# Reading a Minibinder Interface on Enhancer of Rudimentary Homolog

The target is Enhancer of rudimentary homolog from Chloropicon.

Target sequence: MERKHTIVLLQPASNKATRTYMDFETVSSAMDGICKMFEKKLKELNPTVSTLSYEIEDLNRYIDSLPQLVALVQGQNNAYTPQDKEWIKKRIYVHLRNQAS

Starting minibinder, the first template: QSNLPPPDPNNPFDFRYNDEAWKIFKDMFADFSDELKIELLAKAAKRGDKQLVYWIAIGMSKEQLLKFIEKYGDDKDIDSFIIKEIKEIIKQQ

Predicted complex (target, then binder):
């Protein structure tokens, strides 16, 4: 388990006042946090469904629909590197693939 | 394969690899409320992440930093050296 403190900066709606952050001890937990945010949105839209099911493409569309999303990832020298939506989508794919063994 | 020089270690905004993401960070942080800025600075300070502390603090006003010091200046979970660094940033404003 690699400890890379990861800060997710997001604007979940068009109003800039919704801008906020989440932070996590690892990249994996940050990717999971983004997935959980999408899953919560999906549950709100489908309240009668007891088991959620979605394709990676649905999650990617959700990420692209966010007005802003960036991750600050702590490197080996404690410097933080910002990462964009394309990087995040790739890391989520790896995260989900590793869980679906 | 690349003929470009390596990223400048003294310029955290070297735009060759992360320009768009840094612009988004700066734009978003500027719109955070005082409380969100202060909370993020406290999280970085409690982690001992000196570089992140610096980047957050330089994006805050003197008034916001003074509020941070009022709330966290004596916090036992924050290294006193980090509090000193933030006070130095306040003085330079």
């Amino acid at each position: 388990m690699e400890r890379k403190h990861t800060i997710v900066l997001l604007q979940p709606a068009s109003n800039k006042a919704t801008r906020t952050y989440m932070d996590f001890e690892t990249v994996s937990s940050a990717m999971d946090g983004i997935c959980k945010m999408f899953e919560k949105k999906l549950k709100e839209l489908n309240p009668t469904v007891s088991t959620l099911s979605y394709e990676i493409e649905d999650l990617n569309r959700y990420i692209d629909s966010l007005p802003q999303l960036v991750a600050l990832v702590q490197g080996q020298n404690n410097a933080y590197t910002p990462q964009d939506k394309e990087w995040i989508k790739k890391r989520i794919y790896v995260h989900l693939r590793n869980q679906a063994s | 394969q690349s003929n470009l020089p390596p990223p400048d270690p003294n310029n955290p905004f070297d735009f060759r690899y992360n320009d768009e993401a840094w612009k988004i960070f700066k734009d978003m942080f500027a719109d955070f409320s005082d409380e969100l800025k202060i909370e993020l600075l406290a999280k970085a300070a409690k982690r001992g992440d000196k570089q992140l502390v610096y980047w957050i603090a330089i994006g805050m006003s003197k008034e916001q930093l003074l509020k941070f010091i009022e709330k966290y200046g004596d916090d036992k979970d924050i290294d006193s050296f980090i509090i000193k660094e933030i006070k130095e940033i306040i003085k330079q404003q």

Every structure and every outcome described here is computed by a model; nothing has been measured in a laboratory.

## The first loop and its flanking helices

Q: The first mutant carries two changes, F32E and L40F. In the template, the binder's Phe32 sits in the loop after helix 1 and packs against the target's Arg19, Thr20 and Tyr21. Leu40, on the binder's helix 2, rests on Tyr21. What happens when the loop gains an acid and the helix gains an aromatic ring?

A: By the model, this mutant is far less likely to bind, and the template stays as it is. The model settles on no trustworthy arrangement, so there are no new contacts to read. Glu32 gives up a large nonpolar surface, which may matter, but the pair cannot show which change does the harm.

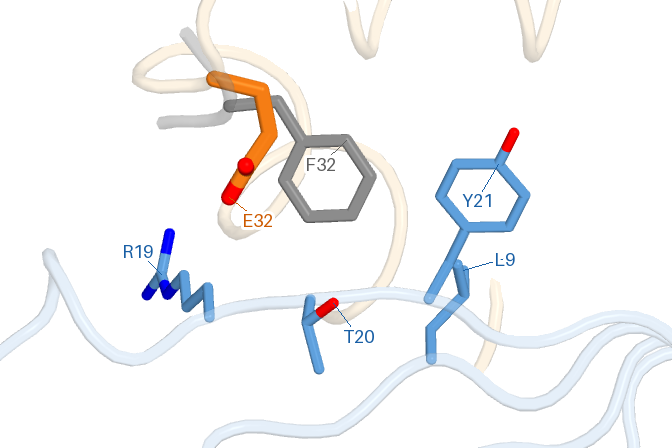
Close-up of F32E, with the old side chain in gray, the new one in orange and the target's Leu9, Arg19, Thr20 and Tyr21 in blue. These views use one predicted model apiece and draw its polar contacts as dashes; a bond that most other predictions lack is treated as absent in the text.

Q: The next mutant combines A21H with F32V. The binder's Ala21, on helix 1, packs on the target's Pro82, while Phe32 covers Arg19, Thr20 and Tyr21. How does the pair fare?

A: It is less likely to bind, by the model, so neither change is kept. His21 still packs on Pro82 and adds a hydrogen bond to that residue's backbone. Val32 keeps only Arg19, losing Thr20 and Tyr21. A smaller side chain covering less of the target is a plausible cause, though the two changes are not separated here.

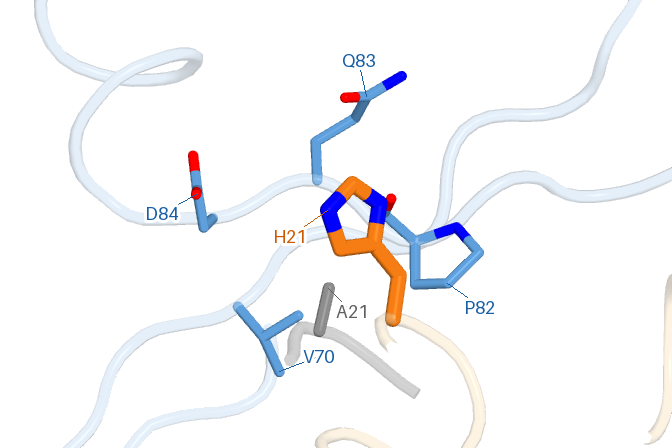
Close-up of A21H, with the target's Val70, Pro82, Gln83 and Asp84.

Q: Now a single change, E39D, on the binder's helix 2. Glu39 makes only slight contact with the target's Tyr21. Both residues are acids, and aspartate is the shorter. Does the length matter?

A: The mutant is more likely to bind, by the model, and becomes the new template, so Asp39 is carried forward. Asp39 now forms a hydrogen bond with Tyr21. The shorter acid probably suits the space beside this tyrosine better, since charge is unchanged and only size differs.

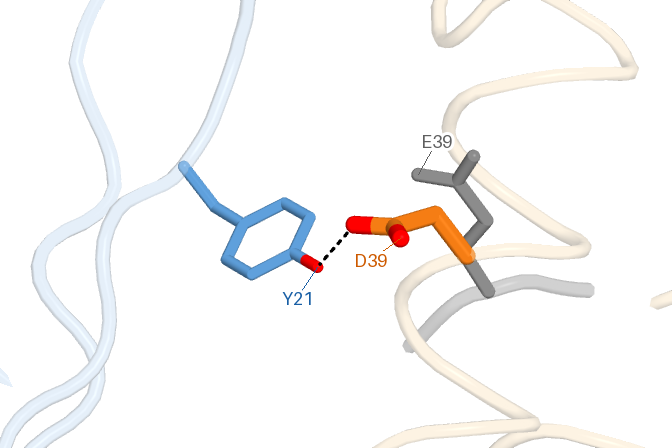
Close-up of E39D, with the target's Tyr21.

## The nonpolar faces of helices 1 and 2

Q: F25M changes a helix 1 residue of the binder. Phe25 packs on Leu9 and Leu72, two nonpolar residues on the target's strands. Can a flexible, unbranched side chain replace the ring?

A: The model rates the mutant about as likely to bind as the template, which therefore stays. Met25 keeps Leu9 and Leu72 and also reaches Val70 and Pro82. The pose shifts, however, and the binder's Lys43 loses its salt bridge with Asp23. Both side chains are large and nonpolar, which probably explains why the swap is tolerated.

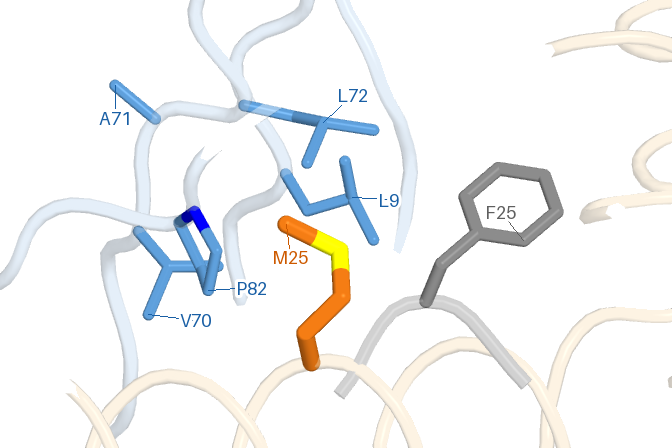
Close-up of F25M, with the target's Leu9, Val70, Ala71, Leu72 and Pro82.

Q: F32T returns to the binder's loop, this time alone. Phe32 packs on the target's Arg19, Thr20 and Tyr21, and threonine is both smaller and more polar. What does the loop lose?

A: Binding becomes far less likely, by the model, and the template is unchanged. Thr32 makes only a marginal contact with Arg19. The pose moves too: the binder's Asp27 and Asp31 lose their contacts with Arg19, although Asp31 pairs with Lys16 instead. The likely reason is the loss of broad nonpolar cover at this spot.

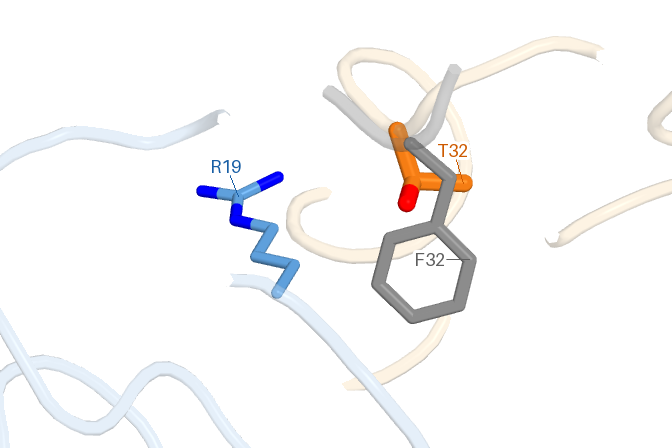
Close-up of F32T, with the old binder laid onto the new pose and the target's Arg19.

Q: L36F puts a ring near the start of the binder's helix 2. Leu36 packs on the target's Thr20 and Tyr21, close to where Phe32 also sits. Would more aromatic surface help?

A: The model puts this mutant far below the template in likelihood of binding, so Leu36 remains. It gives no dependable pose, and hence no contacts that explain the result. Phenylalanine is bulkier than leucine, and crowding is one possible cause, but that is only an inference from size.

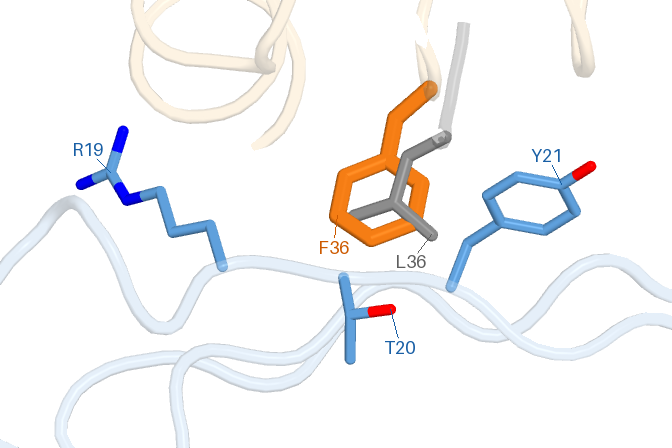
Close-up of L36F, with the target's Arg19, Thr20 and Tyr21.

Q: A21N changes the binder's helix 1 residue beside Pro82. Ala21 packs on that proline, and asparagine would add a polar, uncharged group. Is that useful here?

A: By the model the mutant is less likely to bind, and the template keeps Ala21. Asn21 still packs on Pro82 but gains no hydrogen bond to the target. Meanwhile the pose shifts, and Asp27 loses its salt bridge with Arg19 while Asp31 no longer packs there. Those losses may contribute; the contact at position 21 itself does not explain the drop.

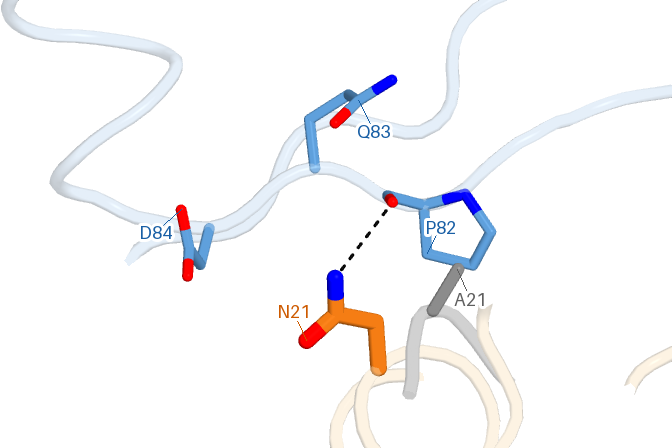
Close-up of A21N, with the old binder laid onto the new pose and the target's Pro82, Gln83 and Asp84.

## The charged side of helix 2

Q: K43F replaces a basic residue on the binder's helix 2 with an aromatic one. Lys43 packs on the target's Tyr21 and forms a salt bridge with Asp23. Which matters more, the charge or the chance of a ring beside Tyr21?

A: The mutant is far less likely to bind, by the model, and Lys43 stays in the template. Phe43 packs on Asp23 but no longer touches Tyr21, and the hydrogen bond from Asp39 to Tyr21 is also gone. A neutral ring cannot pair with the acid as lysine does, which is the probable reason.

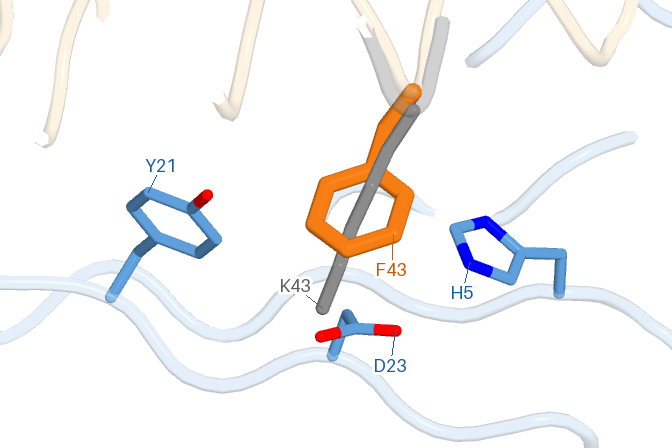
Close-up of K43F, with the old binder laid onto the new pose and the target's His5, Tyr21 and Asp23.

## The loop facing Arg19

Q: This mutant joins I24W to F32D. The binder's Ile24, on helix 1, packs on the target's Val70. Phe32 lies over Arg19, Thr20 and Tyr21, and aspartate would bring a negative charge near that arginine. Do the two changes work together?

A: They do not, by the model: the mutant is far less likely to bind, and the template is kept. No reliable pose emerges, so the contacts cannot say why. The larger ring at position 24 and the acid at position 32 remain tangled together in this result.

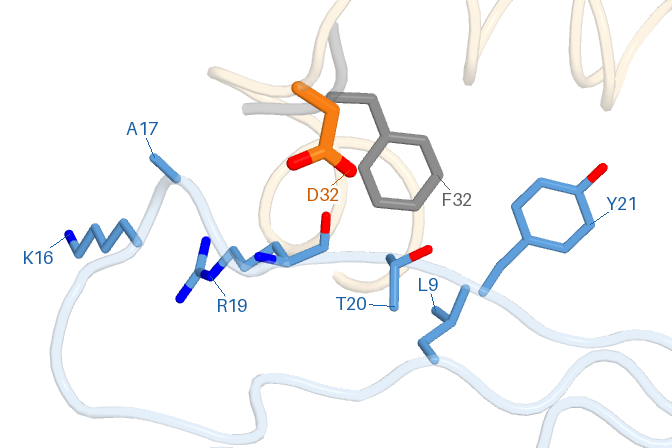
Close-up of F32D in the mutant that also carries I24W, laid onto the earlier design's pose, with the target's Leu9, Lys16, Ala17, Arg19, Thr20 and Tyr21.

Q: With F32Q, the binder's loop trades the ring that covers Arg19, Thr20 and Tyr21 for a longer polar side chain that can hydrogen-bond. Is a hydrogen bond a fair exchange?

A: The model says no, and by a wide margin: the mutant is far less likely to bind, so Phe32 stays. Gln32 does form a hydrogen bond to the backbone of the target's Lys16, but its packing on all three residues disappears. Asp31 also loses its salt bridge with Arg19. One polar contact probably does not repay the lost nonpolar cover.

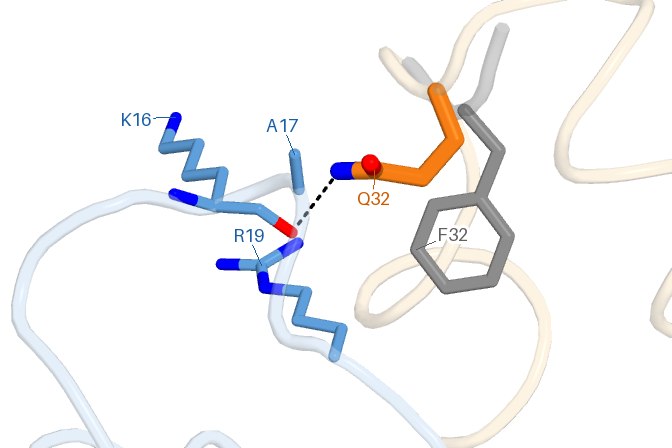
Close-up of F32Q, with the old binder laid onto the new pose and the target's Lys16, Ala17 and Arg19.

Q: F32K places a long basic side chain in the same loop position, where Phe32 packs on the target's Arg19, Thr20 and Tyr21. How does a positive charge behave here?

A: This mutant is less likely to bind, by the model, and the template does not change. Lys32 hydrogen-bonds to the backbone of Ala17 and Arg19 but packs on none of the residues the ring covered. The pose shifts, and Asp27 loses its salt bridge with Arg19. Again, polar contacts seem a poor substitute for the ring, and a second positive charge near Arg19 may add repulsion.

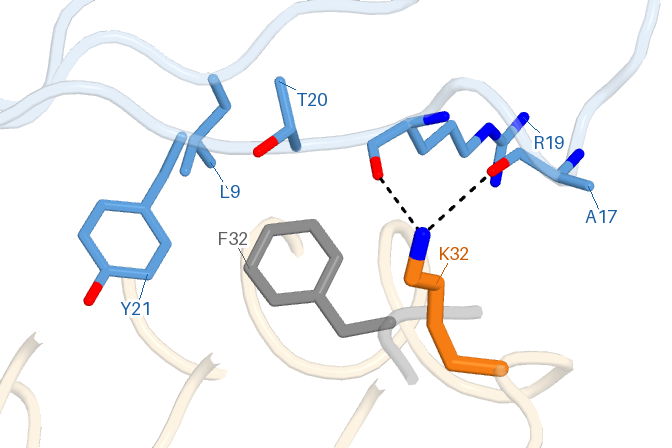
Close-up of F32K, with the target's Leu9, Ala17, Arg19, Thr20 and Tyr21.

Q: F32D is now tried by itself, with Ile24 left in place. Phe32 packs on Arg19, Thr20 and Tyr21 of the target. Does the acid do better without the tryptophan?

A: Even alone, it leaves the mutant far less likely to bind, by the model, and Phe32 is retained. The model again finds no dependable pose. Opposite charge near Arg19 is evidently not enough in these predictions, probably because aspartate is small and polar where the ring offered broad nonpolar surface.

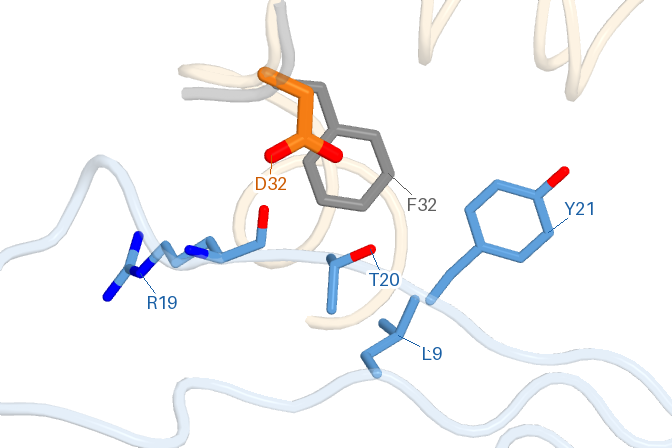
Close-up of F32D tried alone, laid onto the earlier design's pose, with the target's Leu9, Arg19, Thr20 and Tyr21.

## The basic residues of helix 2 and the middle of helix 1

Q: K43A and R47I remove two positive charges from the binder's helix 2. Lys43 packs on the target's Tyr21 and pairs with Asp23; Arg47 packs on His5 and pairs with Glu25. Can the helix do without them?

A: The double mutant is less likely to bind, by the model, so both basic residues stay. Ala43 scarcely meets Asp23, and Ile47 keeps its packing on His5 without any salt bridge. Asp39 also loses its hydrogen bond to Tyr21. Losing charge pairing is the likely cause, but the shares of the two changes are unknown.

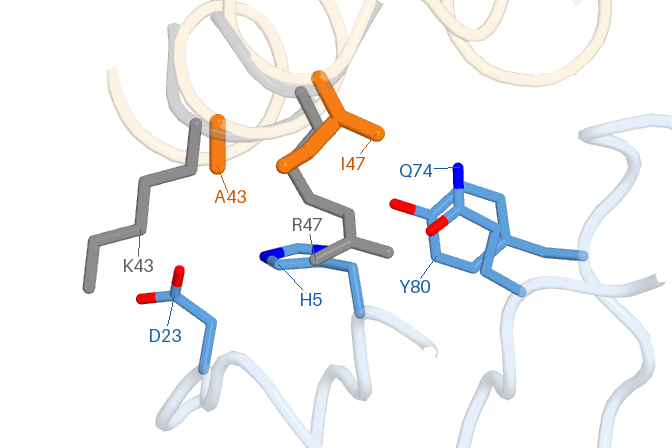
Close-up of R47I and K43A, with the old binder laid onto the new pose and the target's His5, Asp23, Gln74 and Tyr80.

Q: The next mutant pairs M28L with K43R. The binder's Met28, on helix 1, packs on the target's Leu9, Leu10, Arg19 and Gln68. Lys43 packs on Tyr21 and pairs with Asp23. Each change keeps the broad character of its residue. What follows?

A: The pair is more likely to bind, by the model, and both changes enter the template. Leu28 keeps all four contacts, adds Gln11, and its backbone hydrogen-bonds to Arg19. Arg43 packs on and hydrogen-bonds to Tyr21, although the salt bridge with Asp23 is absent from this pose. Elsewhere, Asp31 pairs with Lys16. Preserving nonpolar and basic character probably helps, but neither change can claim the gain alone.

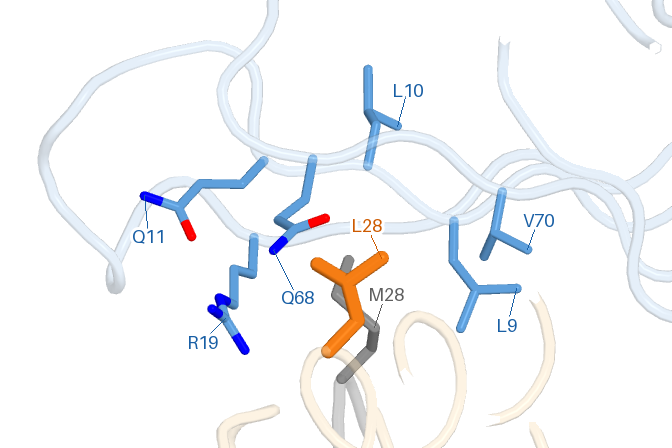
Close-up of M28L, with the target's Leu9, Leu10, Gln11, Arg19, Gln68 and Val70.

## The start of helix 1 and the second loop

Q: A21D revisits the binder's helix 1 position beside Pro82. In the current template Ala21 packs on the target's Pro82 and Gln83. Aspartate is close to asparagine in size but carries a negative charge. Does that alter the picture?

A: The mutant is more likely to bind, by the model, and Asp21 joins the template. Its own contacts shrink to Pro82, while the neighbouring Trp22 gains packing on Leu72 and Tyr80. The contacts at position 21 do not explain the improvement. Charge separates this change from A21N, but the template has changed as well, so the comparison is not clean.

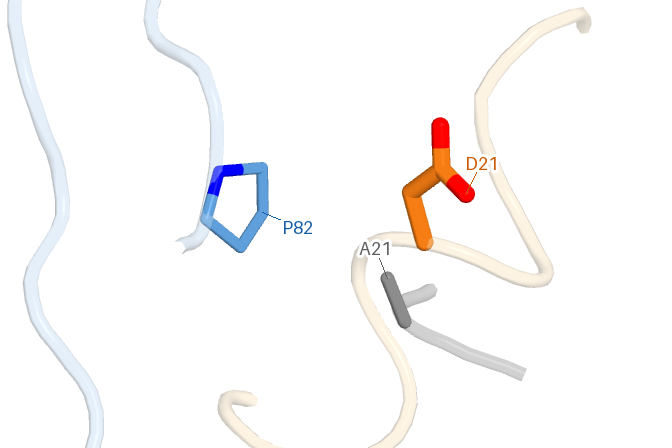
Close-up of A21D, with the old binder laid onto the new pose and the target's Pro82.

Q: D49S falls in the loop between the binder's helices 2 and 3. Asp49 packs on the target's Tyr80 and hydrogen-bonds to it. Serine is smaller and uncharged. Is the acid needed?

A: Apparently not: the mutant is more likely to bind, by the model, and Ser49 is carried forward. Ser49 still packs on Tyr80, now also packs on Asn78, and hydrogen-bonds to the backbone of Asn78. The backbones of Arg47 and Gly48 hydrogen-bond to Asn78 too. A small polar side chain probably lets the loop sit well against this strand.

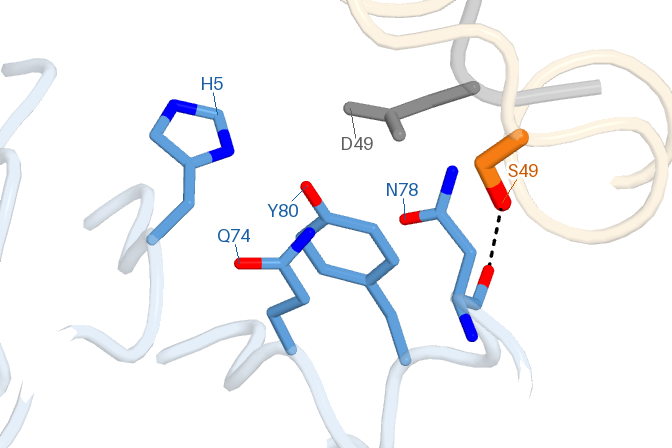
Close-up of D49S, with the target's His5, Gln74, Asn78 and Tyr80.

Q: L40I makes a subtle change on the binder's helix 2. Leu40 packs on the target's Ile7 and Tyr21. Isoleucine is equally nonpolar but branches differently. Does the shape matter?

A: Hardly, by the model: the mutant is about as likely to bind as the template, which is left alone. Ile40 keeps Tyr21 but loses Ile7, and Phe32 no longer packs on Tyr21. Ile24 gains Pro82 and Asp84, and Leu28 gains Val70. Gains and losses may roughly offset one another, in line with the similar size and polarity.

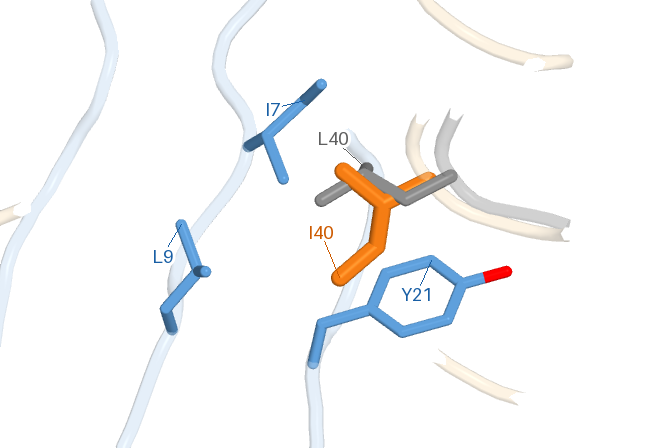
Close-up of L40I, with the target's Ile7, Leu9 and Tyr21.

## The assembled interface

The best design overall is the template with Ser49. It differs from the start by A21D, M28L, E39D, K43R and D49S, and is far more likely to bind than the starting design, by the model.

Final design: QSNLPPPDPNNPFDFRYNDEDWKIFKDLFADFSDELKIDLLARAAKRGSKQLVYWIAIGMSKEQLLKFIEKYGDDKDIDSFIIKEIKEIIKQQ

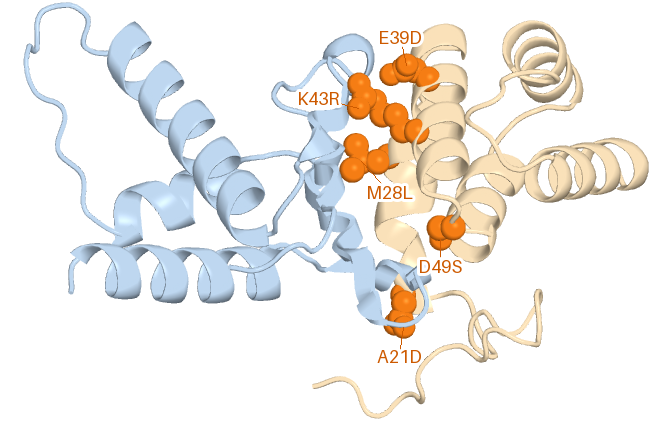
The whole final complex, target in pale blue and binder in pale orange, with the side chains that differ from the start as orange spheres.

## What this target wants from a binder

The predictions favor a nonpolar helix 1 face against the target's strands: Phe25 on Leu9 and Leu72, with methionine tolerated, and Leu28 reaching from Leu9 to Gln68. Position 32 wants a large aromatic ring over Arg19, Thr20 and Tyr21. Small, polar or charged replacements there all score worse, though valine and glutamate were tried only alongside other changes.

Around Tyr21, the predictions favor leucine at 36, leucine or isoleucine at 40, and a short acid at 39. Position 43 should stay basic, facing Tyr21 and Asp23; phenylalanine is best avoided. Arg47 pairs with Glu25, and keeping it seems wise, although its loss was tested only together with that of Lys43. Asp27 and Asp31 supply negative charge for Arg19, and Asp31 also pairs with Lys16.

At the edges, a small polar residue at 49 suits Asn78 and Tyr80. Aspartate is favored at 21 beside Pro82, for reasons the contacts leave open. The broadest caution is against trading nonpolar cover for a lone hydrogen bond.